Client: The target is translation initiation factor 1A from the TACK group: MSKNEEKSNKELVLPTEGQVVGIITQLLGFNRVKVKCADGKTRVCRIPGKMIKKVWLKEGDVVLVAPWEFQYDEKGDIIWRYEKNEIKELKERGLLGVLA

The starting nanobody is: QVQLVESGGGLVQAGGSLRLSCAASGSFGDVDYTGWYRQAPGKERELVAAITSDGETYYADSVKGRFTISRDNAKNTVYLQMNSLKPEDTAVYYCNFTFEGLRGGLVIFEKYWGKGTPVTVSS

A model of the two together, with the target as the first chain:
């Protein structure tokens, strides 16, 4: 692996610091979605205002979830929507967990 | 840049009430959530209460039924009404605002903390 290969590839957004990949299983209205997450938890996630203005989410979308500090297992925020090529790479890296 | 100004702390007798306020000013994005934490001497900082941008509230078990968090969005101010105070509530109380931002389409969260307002509950 070289620096040129790393720089020529589109940089994949990866989970950090308690973040987790998930799949939207249900739209709940009021900017909330139900997400089945790679750690086996199902969370009700909020769609942040900055994302609503830029990204339209639907069932089946693969997303990055930032769980809430005070309800880590049940709640979170959507912070990224993955494209098809990114989902393929997540799978190859083993980051889908139970979602694979 | 965000500045947080806390007020309302002080000395109060057990059974009394205090109302804490925390106003945010400066250049900031949309608020994700706000809350109050406290730290007693020799203890770790603990979450006391939080309120989300859509109004959902959370409380530590030790304060449920006695404390109420609320927010005035027009003033970017969060409040903590503390009733039936106990000596165990003695601590420095810190407000926290968490703001949404973007970096290349990724949602990021920035946390800002107040300087703290001391609360002493005497028996």
């Amino acid at each position: 692996m070289s620096k040129n290969e790393e720089k020529s590839n589109k940089e994949l957004v990866l989970p950090t610091e308690g973040q987790v990949v998930g799949i939207i299983t249900q739209l709940l209205g009021f900017n909330r979605v139900k997400v089945k997450c790679a750690d086996g938890k199902t969370r009700v996630c909020r769609i942040p205002g900055k994302m609503i203005k830029k990204v339209w989410l639907k069932e089946g979308d693969v997303v990055l979830v930032a769980p809430w500090e005070f309800q880590y297992d049940e709640k979170g925020d959507i912070i990224w929507r993955y494209e098809k090529n990114e989902i393929k790479e997540l799978k190859e890296r083993g980051l889908l967990g139970v979602l694979a | 840049q965000v500045q947080l100004v806390e007020s309302g702390g002080g000395l109060v007798q057990a059974g009394g009430s205090l109302r804490l306020s925390c106003a945010a000013s400066g250049s900031f994005g949309d608020v994700d959530y706000t809350g109050w934490y406290r730290q007693a001497p020799g203890k770790e900082r603990e979450l006391v209460a939080a309120i989300t941008s859509d109004g959902e509230t959370y409380y530590a078990d030790s304060v449920k039924g006695r404390f109420t968090i609320s927010r005035d969005n027009a003033k970017n101010t969060v409040y903590l009404q503390m009733n039936s105070l106990k000596p165990e509530d003695t601590a420095v109380y810190y407000c926290n605002f968490t703001f949404e931002g973007l970096r290349g389409g990724l949602v990021i969260f920035e946390k800002y903390w107040g300087k703290g307002t001391p609360v002493t509950v005497s028996s």

Consultant: Every structure and outcome here is inferred from a model's assessment of the interface, so all are computed rather than measured.

Client: With each chain numbered sequentially, what does Tyr33→Arg do in the binder's CDR1?

Consultant: It is predicted to be advantageous, and the variant becomes the parent sequence. Tyr33 only grazes the target's Glu69, whereas arginine forms a salt bridge with target Asp77 and rests against Phe70. These gains seem to outweigh its closeness to the positive target Arg46 and the loss of several contacts made by binder Tyr58.

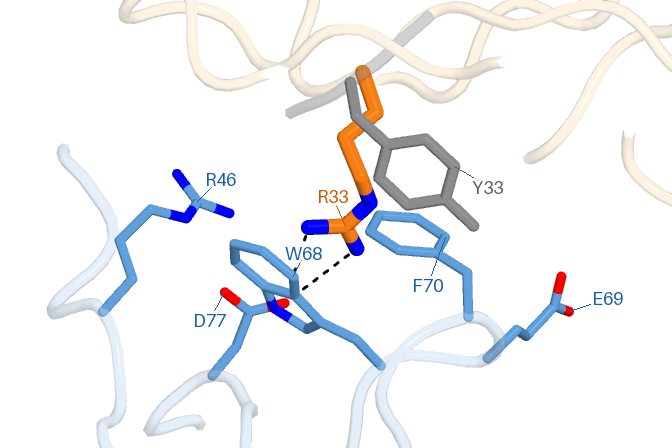
Tyr33→Arg, with the old side chain gray, the new one orange, and target Arg46, Trp68, Glu69, Phe70 and Asp77 blue. Throughout, dashed lines are the polar contacts of just the one model drawn; the description keeps to bonds found in a majority of the models.

Client: And Glu100→Asp in CDR3?

Consultant: This is tolerated, with no real change in the score, so Glu100 stays. Glutamate hydrogen-bonds to the backbone of target Gly49 and Lys50 and touches Pro48. The shorter aspartate holds only Lys50, but keeps that backbone bond and the negative charge, which may be enough.

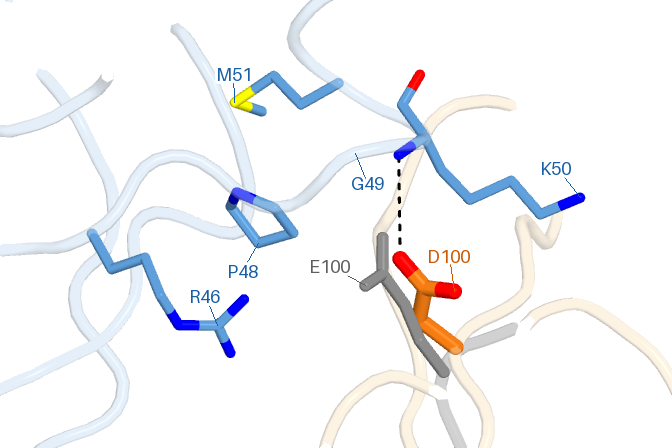
Glu100→Asp beside target Pro48, Gly49 and Lys50.

Client: What about Thr52→Leu in CDR2 with Lys111→Arg in CDR3?

Consultant: The pair is superior by the score, and both enter the parent sequence. Leucine lies against target Trp68 as threonine does, and arginine keeps lysine's salt bridge to target Glu69. With the partners unchanged, the contacts don't explain the gain, and neither substitution can be credited alone.

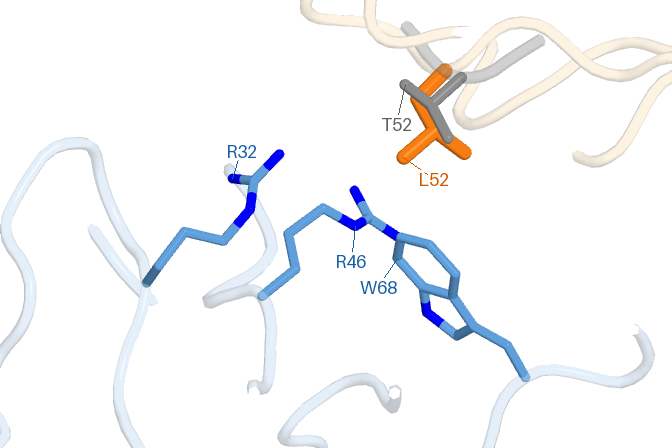
Thr52→Leu near target Arg32, Arg46 and Trp68.

Client: How do Leu52→Pro and CDR3's Leu102→Pro fare together?

Consultant: They are predicted to be severely damaging, and the model cannot place the binder with confidence. In the parent sequence, Leu52 meets target Trp68, and Leu102 lies along target Lys50 and Lys54. Proline restricts the backbone and removes its amide hydrogen, so either loop might be distorted.

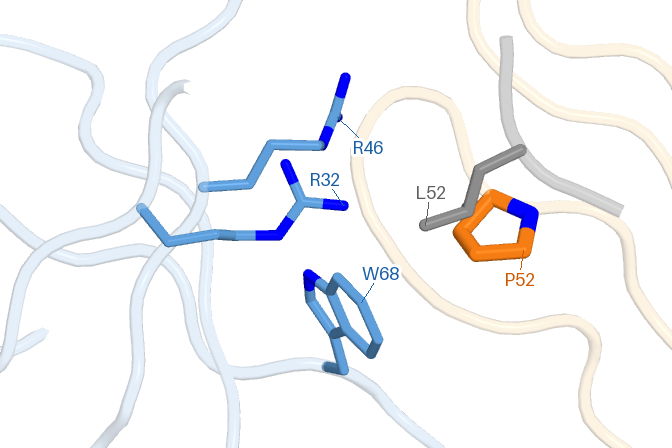
Leu52→Pro, overlaid on the parent sequence's pose, near target Arg32, Arg46 and Trp68.

Client: Suppose CDR3 takes Leu102→Phe and Gly105→Glu.

Consultant: That variant is far inferior by the score. Phenylalanine still meets target Lys50 and Lys54, and glutamate presses on target Trp80, which glycine only brushes. However, binder Asp30 loses its salt bridge to Lys50. A bulkier 102 or a less flexible 105 could be shifting the loop.

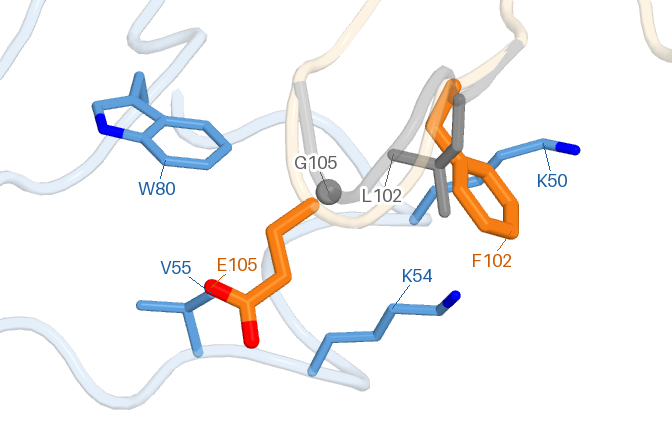
Leu102→Phe and Gly105→Glu among target Lys50, Lys54, Val55 and Trp80.

Client: In the same loop, what comes of Glu100→Asn with Gly104→Ile?

Consultant: The prediction is heavy damage. Asparagine touches target Lys50 but gives up the charge and the backbone hydrogen bond, both of which aspartate retains. Isoleucine, like glycine, hardly reaches target Trp80, and binder Val107 loses target Met51. Either the missing bond or a stiffer loop could be responsible.

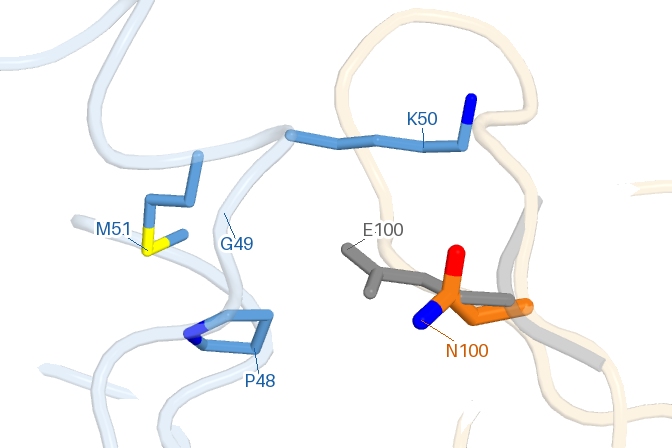
Glu100→Asn beside target Pro48, Gly49, Lys50 and Met51.

Client: What if Asp32→His in CDR1 joins Leu52→Glu and CDR3's Leu106→Tyr?

Consultant: The score is about level, so the parent sequence stands. Histidine trades a salt bridge with target Arg46 for hydrogen bonds to Arg46 and Asp77. Glu52 makes its own salt bridge to Arg46, perhaps compensating, and still touches target Trp68. Tyrosine covers the same target residues as leucine: Val13, Ile79 and Trp80.

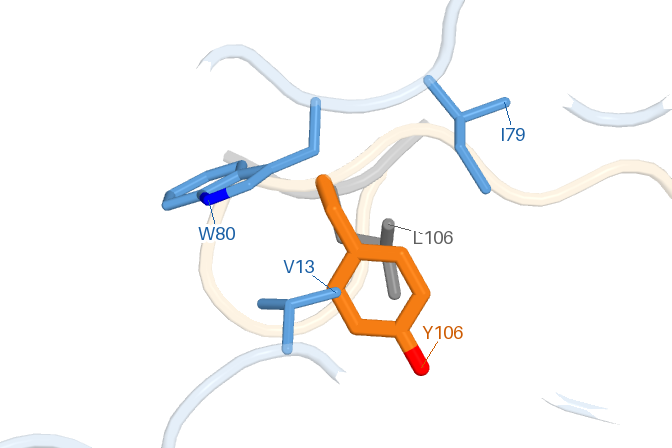
Leu106→Tyr against target Val13, Ile79 and Trp80.

Client: And Leu102→Glu with Gly105→Ile?

Consultant: By the score, this is much inferior, despite added contacts. Glutamate stays on target Lys50 and forms a salt bridge with Lys54, while isoleucine reaches target Lys54, Val55 and Trp80. The contacts don't account for the drop. Both variants replacing Leu102 and Gly105 together fare badly, so the loop may depend on one or both.

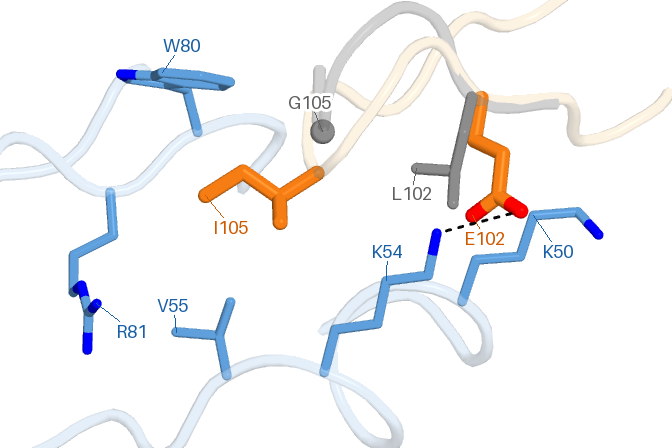
Gly105→Ile and Leu102→Glu near target Lys50, Lys54, Val55 and Trp80.

Client: How does Asp32→His do alongside Thr34→Met, also in CDR1, and Leu52→Phe?

Consultant: This combination is predicted to be advantageous, and all three are carried forward. Histidine again replaces the salt bridge with hydrogen bonds to target Arg46 and Asp77. Phenylalanine extends leucine's contact with target Trp68 to Arg46 and Phe70, a patch that plausibly suits a flat ring. Position 34 has no steady contact either way. Binder Ser53 gains a hydrogen bond to Arg46, while binder Arg33 loses both its Asp77 salt bridge and its closeness to Arg46. No single cause is isolated.

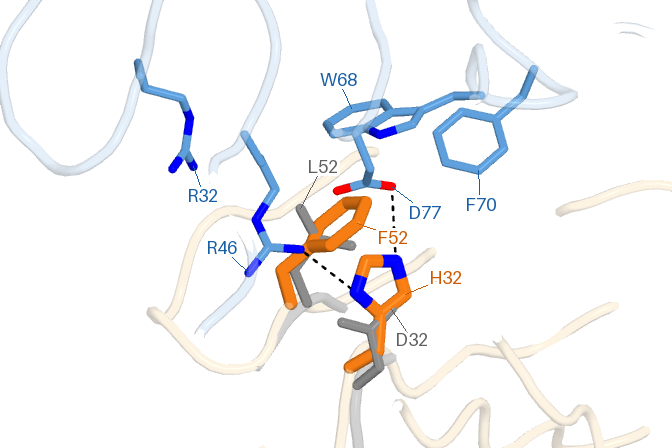
Leu52→Phe and Asp32→His among target Arg46, Trp68, Phe70 and Asp77.

Client: Does Val31→Ile in CDR1 matter?

Consultant: It is neutral by the score, and Val31 remains. Neither side chain makes steady contact with the target, so the extra carbon presumably has nothing to engage.

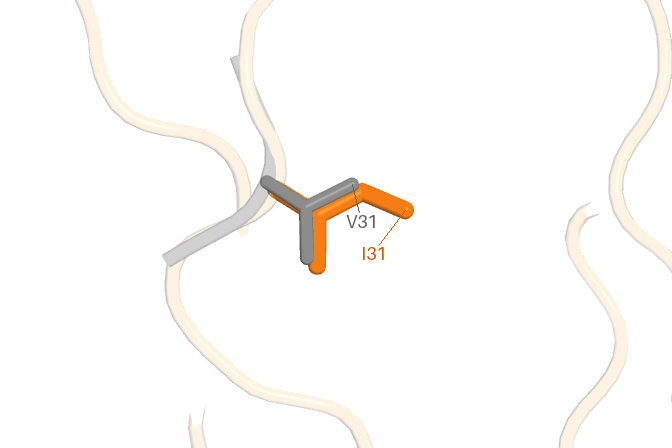
Val31→Ile, with no target residue close enough to draw.

Client: What about Asp30→Ser, Asp54→Arg and Phe109→Arg, one in each CDR?

Consultant: Together they are predicted to be highly damaging, leaving no reliable binding arrangement. The parent sequence has salt bridges from Asp30 to target Lys50 and from Asp54 to target Arg32, while Phe109 covers target Asp77 and Ile79. Removing two acids and adding two arginines probably suits this largely basic surface poorly, though the blame cannot be divided.

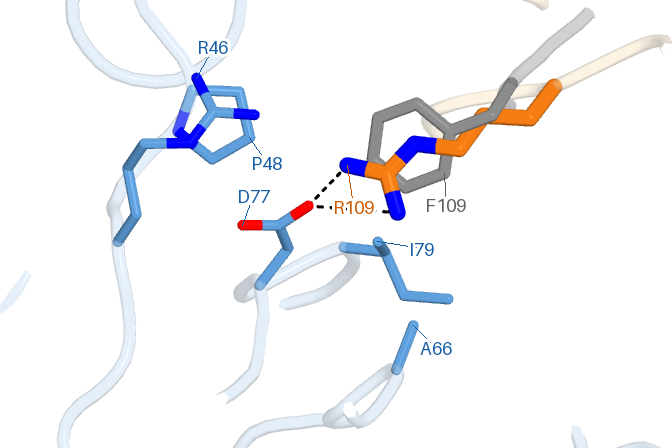
Phe109→Arg near target Arg46, Asp77 and Ile79.

Client: And His32→Asn and Phe52→Thr, with Val107→Ile in CDR3?

Consultant: The variant is superior by the score and becomes the parent sequence. Isoleucine keeps valine's contacts with target Pro48 and Ile79, including the backbone-to-backbone hydrogen bond to Ile79, and also reaches Lys50 and Met51. Asn32 is left with a backbone hydrogen bond to target Arg46, and Thr52 touches only target Trp68. Binder Arg33 regains its salt bridge to target Asp77, although framework Tyr37 loses its bond to target Glu69. Fuller packing at 107 may help, but so may the room left around Arg33.

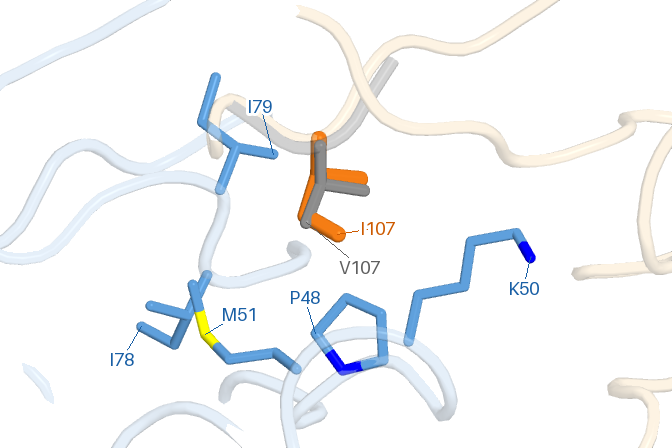
Val107→Ile against target Pro48, Lys50, Met51 and Ile79.

Client: What happens with Ser53→Ala and Glu56→Asp in CDR2, plus Phe109→Leu?

Consultant: They are predicted to be tolerated but bring no gain, so none is kept. Alanine drops the hydrogen bond to target Arg46, aspartate bridges to target Arg32 but no longer Lys75, and leucine touches target Asp77 but not Ile79. New contacts elsewhere, including binder Tyr37's restored bond to target Glu69, may offset these losses.

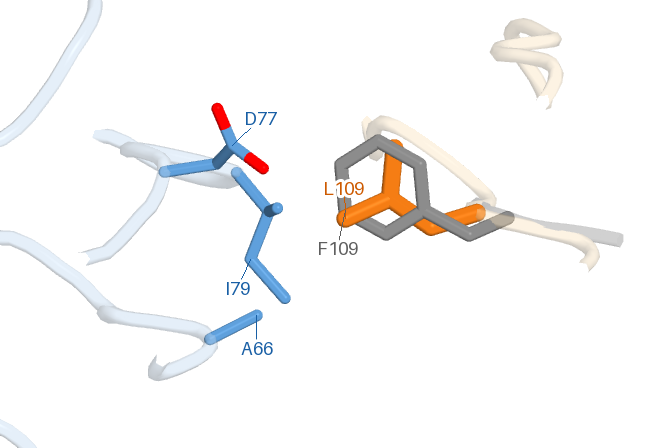
Phe109→Leu near target Ala66, Asp77 and Ile79.

Client: How about Thr52→Ile with Phe109→Arg?

Consultant: This pair comes out far inferior by the score. Isoleucine keeps threonine's contact with target Trp68. Arginine forms a salt bridge with target Asp77 but abandons Ile79, and binder Arg33 loses its bridge to target Glu69. Both variants containing Arg109 fare badly, while the one with Leu109 holds level. That suggests a nonpolar preference here, although arginine never appears alone.

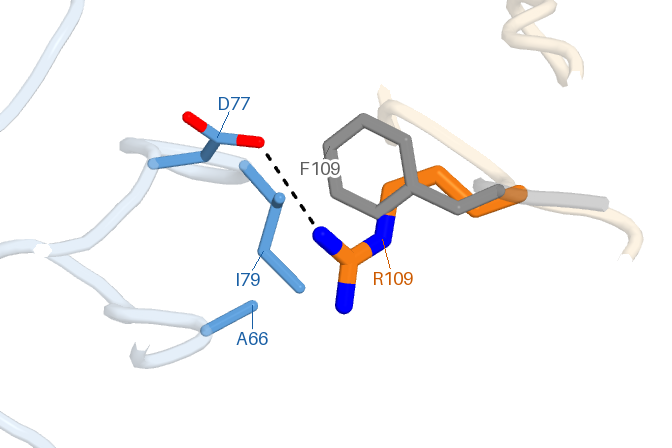
Phe109→Arg beside target Ala66, Asp77 and Ile79.

Client: What does Glu100→Phe do by itself?

Consultant: It is predicted to be very damaging. The ring rests on target Pro48 and Lys50 but cannot accept glutamate's hydrogen bonds from the Gly49 and Lys50 backbone. Binder Ile107 also loses Lys50. Taken with the aspartate and asparagine variants, this suggests that the target loop favors an acid able to bond to its backbone.

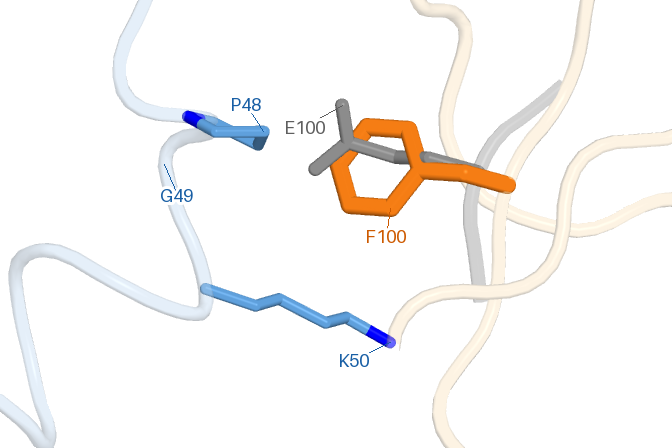
Glu100→Phe beside target Pro48, Gly49 and Lys50.

Client: And Ala50→Ile in CDR2?

Consultant: It is inferior by the score, so Ala50 stays. Both side chains touch target Phe70, and the variant even gains contacts elsewhere, so the contacts offer no clear explanation. The branched side chain may crowd that ring.

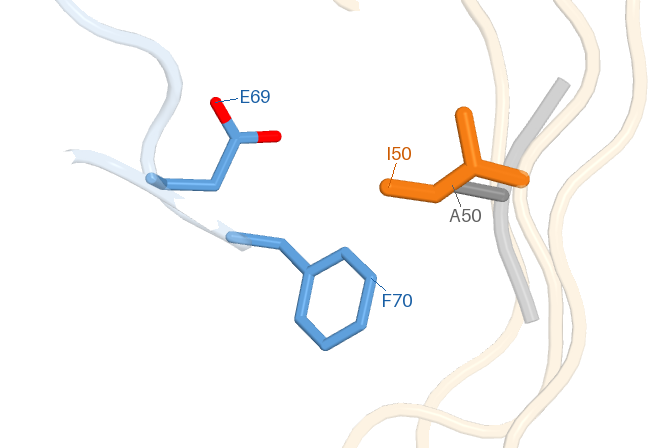
Ala50→Ile next to target Glu69 and Phe70.

Client: Which design is best overall?

Consultant: The current parent sequence, which is far superior to the start by the score and has a confidently predicted interface. It carries Asp32→Asn, Tyr33→Arg, Thr34→Met, Val107→Ile and Lys111→Arg, with position 52 back at threonine.

Its sequence is: QVQLVESGGGLVQAGGSLRLSCAASGSFGDVNRMGWYRQAPGKERELVAAITSDGETYYADSVKGRFTISRDNAKNTVYLQMNSLKPEDTAVYYCNFTFEGLRGGLIIFERYWGKGTPVTVSS

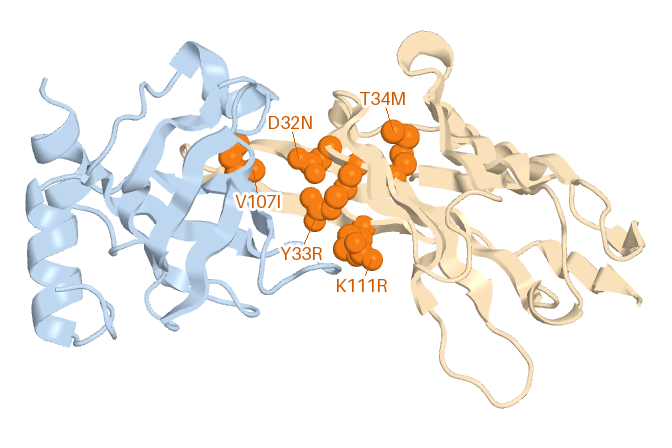
The whole final complex, with the target pale blue, the binder pale orange and side chains differing from the start as orange spheres.

Client: So what does this target want from a binder?

Consultant: The predictions favor charges matched to their local partners. Binder Asp30, Asp54 and Glu56 face the target's Lys50, Arg32, Arg46 and Lys75, while binder Arg33 and Arg111 meet its acidic Asp77 and Glu69. Position 100 favors an acid that bonds to the target backbone around Lys50.

Nonpolar side chains carry much of the rest. Binder Leu106, Ile107 and Phe109 gather around target Ile79, with 107 also pairing backbone to backbone. Target Phe70 sits against binder Leu47, Tyr58 and Ala50, the last of which seems best kept small. Binder positions 32 and 52 accept several kinds of side chain in combination with other changes.

The predictions argue against Phe100 and Ile50 directly. From combined substitutions only, they also warn against Asn100, Arg109, prolines at 52 and 102, stripping the acids at 30 and 54, and replacing Leu102 or the glycines at 104 and 105, even when new contacts appear.